A minibinder against a clan AA aspartic protease

Target, a clan AA aspartic protease from a Chloroflexota bacterium (possibly one domain of it): MIEGAVNAASQAVVVLSLRGPSGRTLEVEAVVDTGFDRFLTLPPRVVAELDLAFVGLNSVQLADGSEAALDSYAVTVLWDGRPRRVVTYVSDAAPLVGMALLAGHSLCVDVEPGGRVAIESAA

Starting binder, 68 residues: QKEGKRLTVILNFKIDGKLVTFKMEVTGENVDRILYKLIKSVKVTEDEEFRKEVIKAIIEIYEYFYLN

The predicted pose of the binder on its target:
Amino acid sequence: MIEGAVNAASQAVVVLSLRGPSGRTLEVEAVVDTGFDRFLTLPPRVVAELDLAFVGLNSVQLADGSEAALDSYAVTVLWDGRPRRVVTYVSDAAPLVGMALLAGHSLCVDVEPGGRVAIESAA
Amino acid sequence: QKEGKRLTVILNFKIDGKLVTFKMEVTGENVDRILYKLIKSVKVTEDEEFRKEVIKAIIEIYEYFYLN
């Protein structure tokens, strides 16, 4: 089970343990975003600090209808007691946990400041 | 030599236990940046299957843009 809390801005926050290819680890706070269908976003400094491996470009459609090719990196997330090798995009905003990471899990959020966030394997 | 050239490069990588295909367009404008990042990936990765695939991509890109 992964646990977190709702912050003052009404965001569901969890702490992720991330591992790079050198074995270096880092903990980051990430916002759970059920509107984000991929795995993860991380700021450039985390990608550099963990020395993550570039895995390619993904073409995505931006809000204005244009397309952009975004760099993708491989990262290991220590998720619910096990390592998961996933892909992250790079963003200057707060790290996001997307629906792809939540696959096979239930998300419970008591939406109030300091409320409980719990992510559990779905039965 | 690299002006006007385009190459679609395919990389297969395991994501969350599943084989996922990445397709990227390498152009004269991004080829040096892409090669730099792929070479770095070869150096840092501990995934041998991924390393072998990236090395093949580096060779393909270099041959297409610099040797042809």

The site lay on target strands spanning V55 to N58, D71 to A74 and P83 to V87, with loop residues P21 and D51 to F54 alongside. It mixed nonpolar side chains with charged ones, among them D51, D71 and R85. The binder faced it with two strands, two helices and their loops. All structures and binding outcomes here were computed, and none was measured. Each step altered the template, meaning the best design up to that point, initially the starting binder.

Step 1. Swapping in D16T and D47E was predicted to leave the binder far weaker. In the template, binder loop residue D16 lay against target F39 and V86, formed a salt bridge with R84 and shared a backbone hydrogen bond with R85. Binder D47, in another loop, paired with the charge of target R85. Threonine removed a charge and glutamate lengthened an acidic side chain, but the variant could not be placed reliably, so the cause remained open.

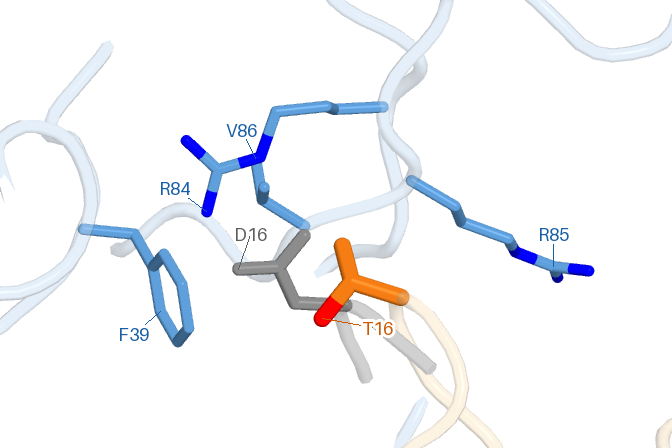
Binder replacement D16T near target F39, R84, R85 and V86, with the old side chain gray, the new one orange and target residues blue. These views use one predicted model apiece and draw its polar contacts as dashes; the text goes by what most predictions agree on, which may be fewer bonds.

Step 2. The M24I and F50W variant showed greatly reduced predicted binding. On the binder's second strand, M24 had reached target F54, G56 and L57, whereas the shorter, branched isoleucine missed F54. In the second helix, tryptophan touched target V55 as F50 had, and binder D16 slipped off target F39 and V86. The larger ring may have disturbed the fit, although the two replacements were not separated.

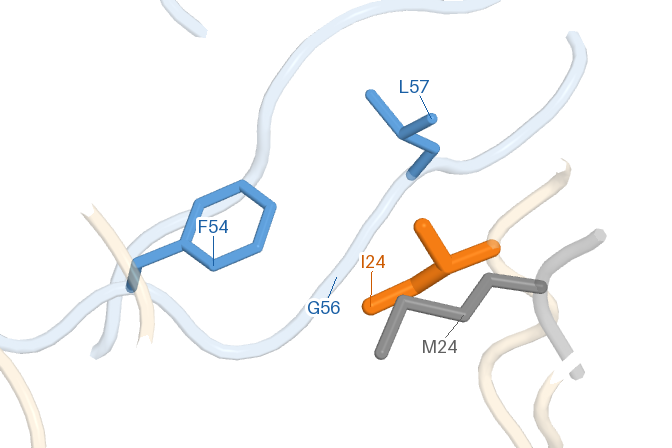
Binder replacement M24I beside target F54, G56 and L57.

Step 3. With K37F and V44H, predicted affinity sank far below the template's. Both positions lay in the binder's first helix. K37 had rested on target F54 while forming a salt bridge with D71 and a hydrogen bond with Y73, and V44 had covered target P21 and A53. Phenylalanine cannot make those polar bonds, and histidine brought a polar ring to a nonpolar patch. No dependable arrangement emerged to test either explanation.

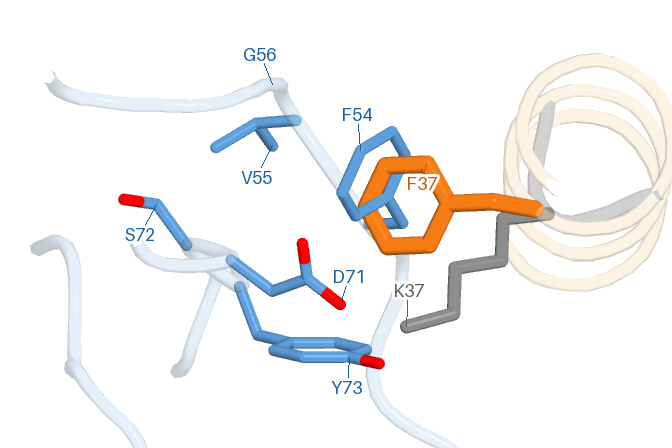
Binder replacement K37F, with the variant laid onto the earlier design's pose, near target F54, D71 and Y73.

Step 4. Introducing D16S and L38K gave a much weaker binder in the prediction. Serine only grazed target R84 and R85, giving up the aspartate's salt bridge and packing. In the first helix, lysine kept the contact of L38 with target F54 and added a hydrogen bond to the V55 backbone, while binder I34 lost target L57. The new bond may have been poor payment for the lost contacts and a charge beside an aromatic ring.

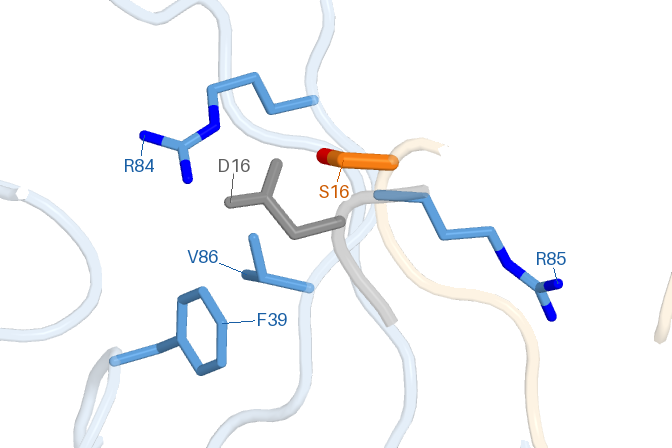
Binder replacement D16S near target F39, R84, R85 and V86.

Step 5. The I15L and F50Q variant showed reduced computed binding. On the binder's first strand, I15 had packed against target F39, V86 and V87, and leucine shifted to R85 and V87. Glutamine abandoned target V55 and merely brushed R85, whose salt bridge with binder D47 disappeared. Loss of nonpolar cover over V55 was a plausible contributor.

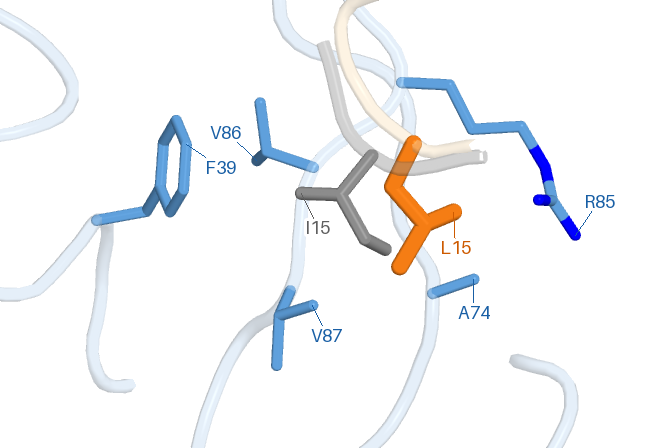
Binder replacement I15L among target F39, R85, V86 and V87.

Step 6. Combining K37F with F50Q sent the expected affinity far below that of the template. F37 still lay on target F54 but lacked the lysine's bonds to D71 and Y73, and Q50 traded target V55 for a hydrogen bond to R85. Binder K14 gained a backbone hydrogen bond to R85, while packing on target L57, N58 and V86 thinned. Together with step 3, this suggested that position 37 needed its charged tip as well as its hydrocarbon stem.

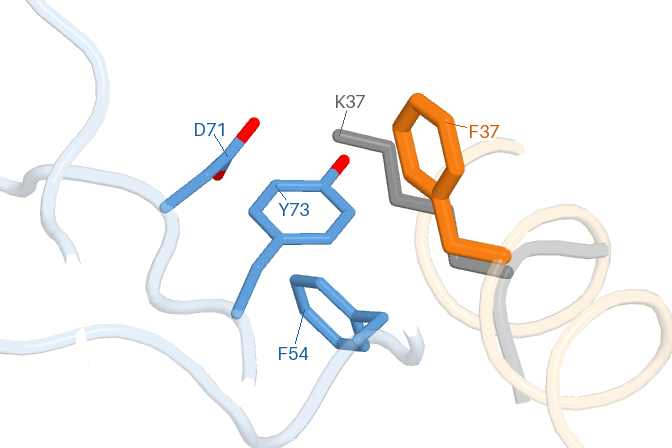
Binder replacement K37F beside target F54, D71 and Y73.

Step 7. Swapping in M24V and K40H left an about equally good binder by prediction, and the template was kept. Valine held target G56 and L57 but missed F54. In the first helix, histidine exchanged the salt bridge between K40 and target D51 for packing and a hydrogen bond. Binder F22 gained target G56, while D16 lost V86 and S41 lost A53. Since valine gave up the same contact as isoleucine, that loss alone seemed unlikely to explain step 2.

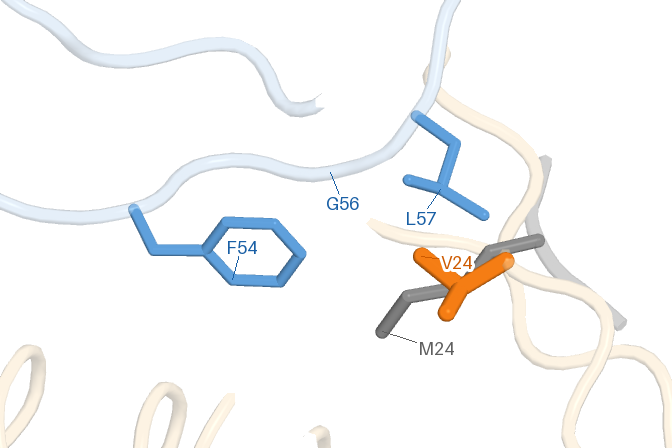
Binder replacement M24V beside target F54, G56 and L57.

Step 8. The I15V and L38I variant showed essentially unchanged predicted binding and was not adopted. Valine retained target F39, V86 and V87, isoleucine retained F54, and binder E46 picked up target P21. Both positions apparently tolerated a modest change of shape that preserved their nonpolar character.

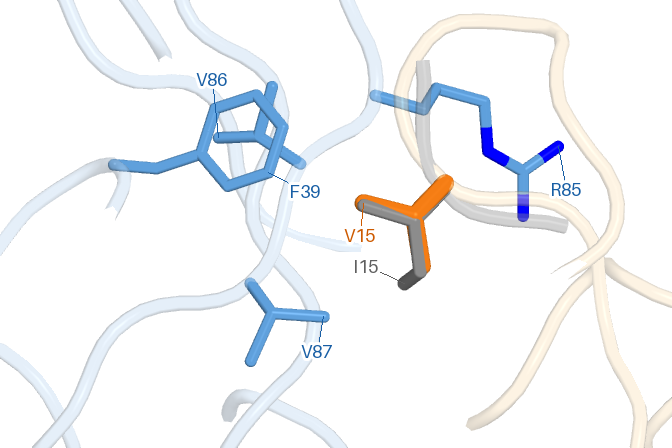
Binder replacement I15V among target F39, R85, V86 and V87.

Step 9. For I15M with K23Q, the modelled affinity stayed roughly level, so the template remained. Methionine kept target V86 and V87 and exchanged F39 for R85. Position 23, on the binder's second strand, hardly reached target L57 as either lysine or glutamine. The contact with F39 thus appeared dispensable.

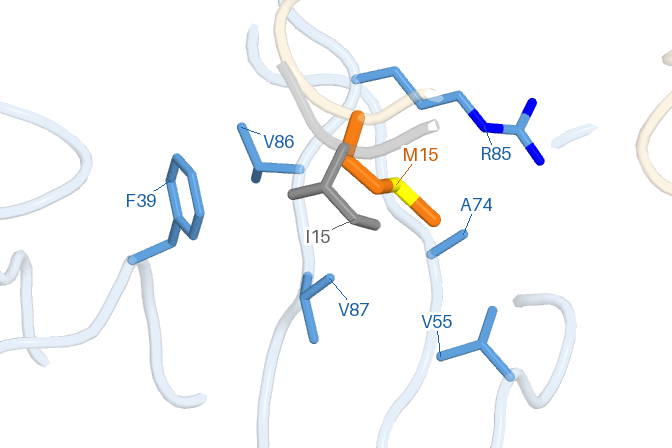
Binder replacement I15M near target F39, R85, V86 and V87.

Step 10. Swapping in K40N and V44I made the binder stronger in the prediction, and this variant became the template. Asparagine gave up the salt bridge and scarcely met target D51. Isoleucine, larger than valine by a methylene group, kept target P21 and A53 and extended to D51. Fuller packing may have outweighed the ion pair, since such pairs often contribute little when exposed to water, but neither replacement was tried alone.

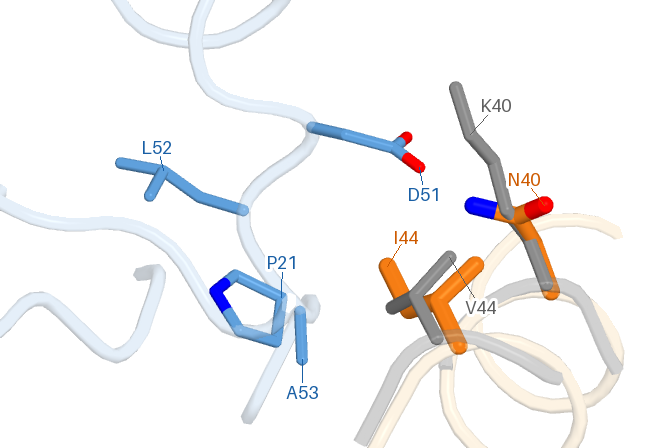
Binder replacements V44I and K40N near target P21, D51, L52 and A53.

Step 11. The F22M and D47N variant showed sharply reduced predicted binding. In the new template, F22 on the binder's second strand lay against target V55, N58 and V87, and D47 both touched R85 and paired with its charge. Asparagine has nearly the shape of aspartate but cannot form that salt bridge. The variant found no trustworthy position on the target, leaving the share of each replacement unknown.

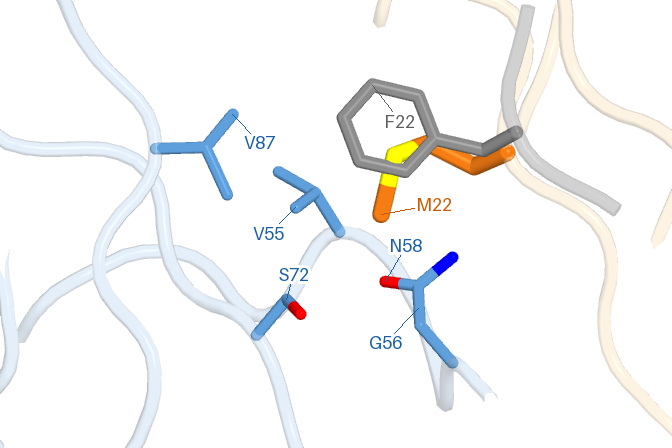
Binder replacement F22M near target V55, N58, S72 and V87.

Step 12. With G28P and F50D, the computed affinity fell below the template's. Binder loop position 28 made no lasting target contact in either form, though proline could have constrained the backbone. D50 gave up the ring's packing on target A53 and V55 and formed a salt bridge with R85, which binder D47 then lost. The design seemed to have sacrificed nonpolar contact merely to change the arginine's partner.

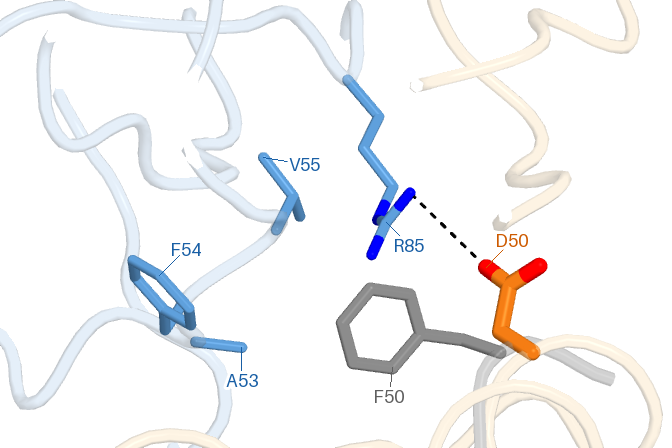
Binder replacement F50D near target A53, V55 and R85.

Step 13. Introducing I44T and F50A was predicted to weaken the binder greatly. Threonine kept target P21 but lost D51 and A53, and alanine was too short to hold A53 or V55. Binder E46 gained target P21, while D47 again lost its salt bridge. Shrinking both side chains probably left the patch around target A53 poorly covered.

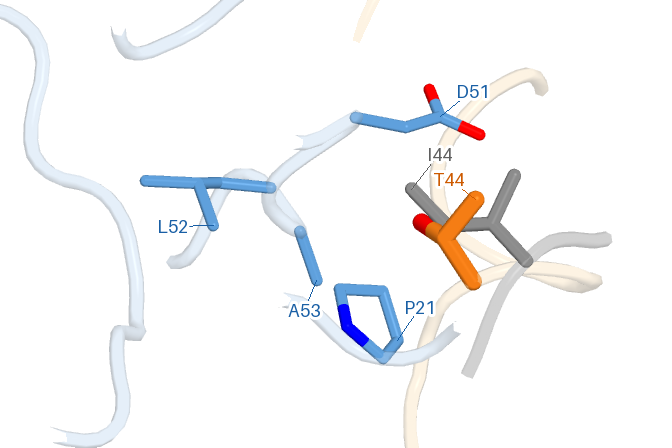
Binder replacement I44T near target P21, D51, L52 and A53.

Step 14. The I15F and F22Q variant showed improved predicted binding and became the template, with N40 and I44 carried along. F15 left target F39 and V87, kept V86 and reached A74 and R85. Q22 gave up target V87, stayed against V55 and formed hydrogen bonds with N58 and S72, polar partners suited to an amide. Binder D16 lost target F39 and the R84 salt bridge, and a different hydrogen bond to the R85 backbone replaced its backbone pairing. The new ring contacts and amide bonds may both have helped.

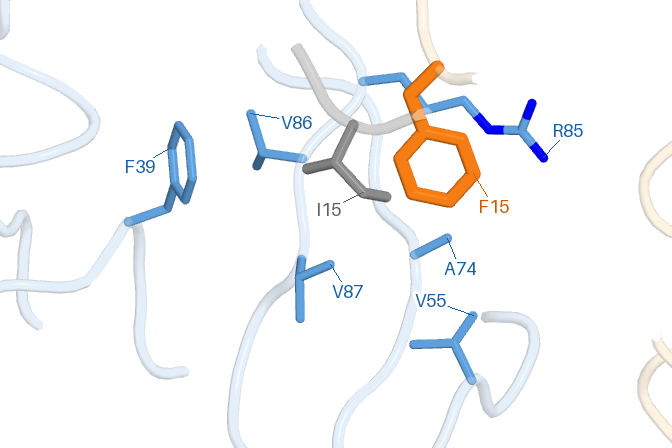
Binder replacement I15F among target F39, A74, R85, V86 and V87.

Step 15. For L11K with R33Q, the predicted affinity dropped far below the template's. On the binder's first strand, L11 had only skimmed target V55, and lysine formed a hydrogen bond to its backbone. In the first helix, R33 had made a salt bridge with target D71, but glutamine made no persistent contact. Binder F15 gained target V87, while K37 lost its bond to Y73, hinting that R33 supported the neighboring polar contacts.

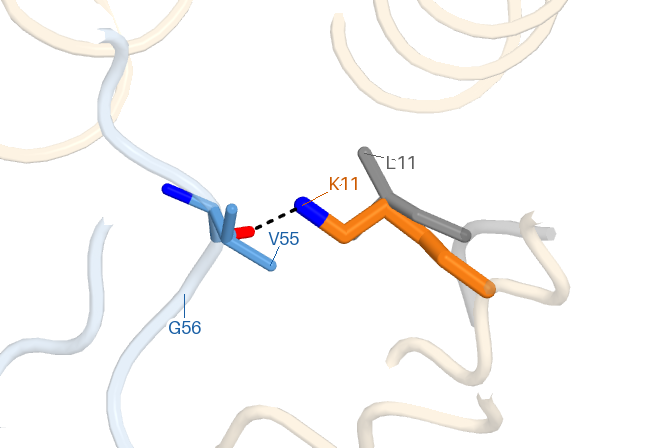
Binder replacement L11K beside target V55 and G56.

Step 16. Swapping in F13L and R33G left a much weaker binder in the model. On the first strand, leucine preserved the contact of F13 with target V55. Glycine removed the salt bridge to target D71 and may have loosened the helix. Binder F15 gained target V55 and V87, and D16 traded its R85 bond for contact with F39. K37 again lost target Y73, strengthening the inference that R33 mattered.

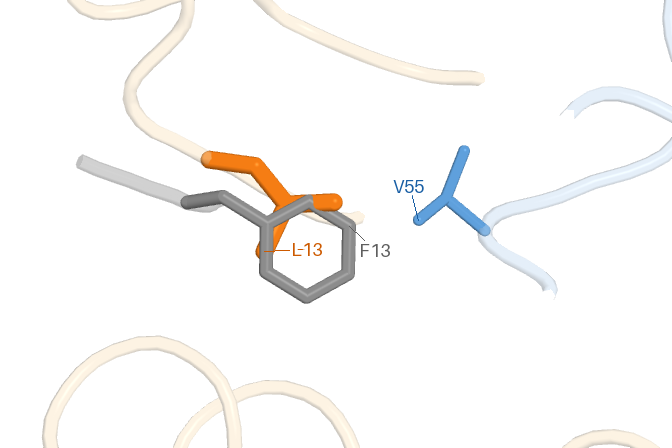
Binder replacement F13L beside target V55.

Step 17. The I44W and T45Y variant showed reduced modelled binding. Tryptophan kept target P21 and D51 but exchanged A53 for S22. Binder loop residue T45 had lain at the fringe of target R85, whereas tyrosine covered A53 and F54 and bonded to the F54 backbone. Despite further gains elsewhere, binder F50 lost target A53, and E46 took over the R85 salt bridge from D47. The large rings may have displaced better-fitting contacts.

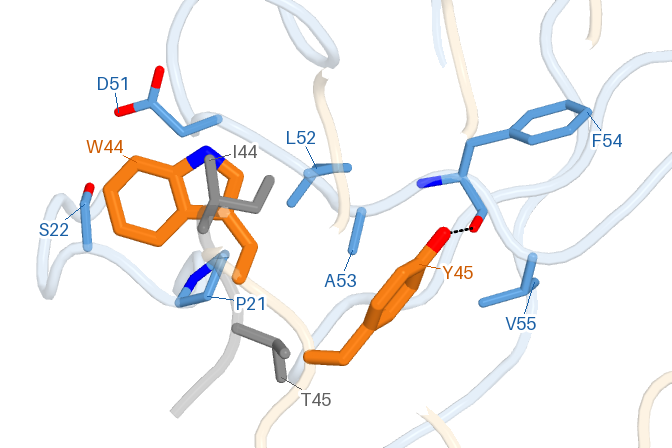
Binder replacements I44W and T45Y near target P21, S22, D51, A53 and F54.

Step 18. With D16E and Q22M, the expected affinity sank far below the template's. Glutamate kept the bond to the target R85 backbone and added packing and a salt bridge with R84. Methionine lay against target V55 and N58 but lost the hydrogen bonds to N58 and S72. Their loss was a plausible cause, although the longer acid may also have fitted poorly.

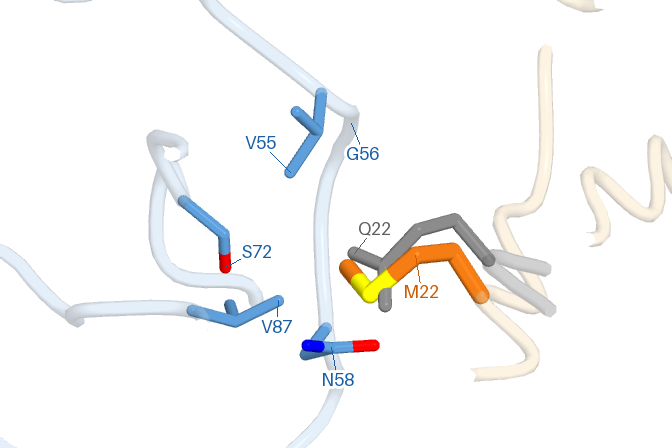
Binder replacement Q22M near target V55, N58, S72 and V87.

The best design overall came from step 14 and carried I15F, F22Q, K40N and V44I. Its interface was modelled with confidence, and it was predicted to bind far better than the starting binder.

Final binder: QKEGKRLTVILNFKFDGKLVTQKMEVTGENVDRILYKLINSVKITEDEEFRKEVIKAIIEIYEYFYLN

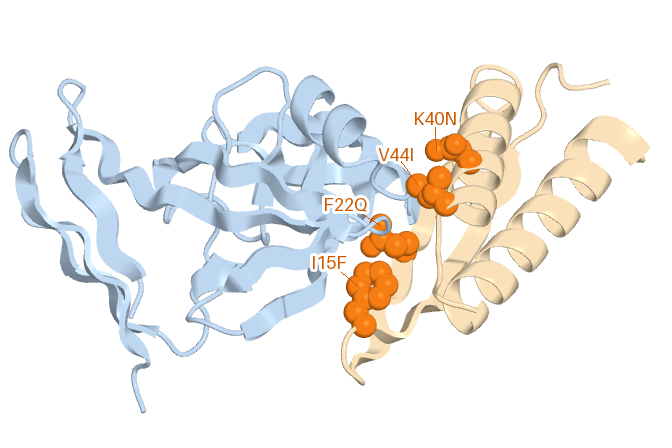
The whole final complex, with the target pale blue, the binder pale orange and side chains that differ from the start shown as orange spheres.

Because replacements came in pairs, the preferences at single positions remained inferences. The predictions favored nonpolar cover over the center of the site: binder F13 on target V55, F50 on A53 and V55, and a medium-sized branched residue such as I44 over P21 and A53. Binder L38 on target F54 tolerated isoleucine, and M24 over G56 and L57 tolerated valine. Position 15 accepted several nonpolar side chains, with phenylalanine against target A74, R85 and V86 in the best design.

Around this center, the predictions favored matched polar groups: binder Q22 for target N58 and S72, positive R33 and K37 for D71, S41 for the F54 backbone, and aspartates at 16 and 47 for the backbone and charge of R85, respectively. A positive charge at binder position 40 appeared unnecessary. They disfavored designs that replaced F50, D16 or D47, removed the charge at 33 or 37, put lysine at 11 or 38 or methionine at 22, or made position 44 polar or very bulky.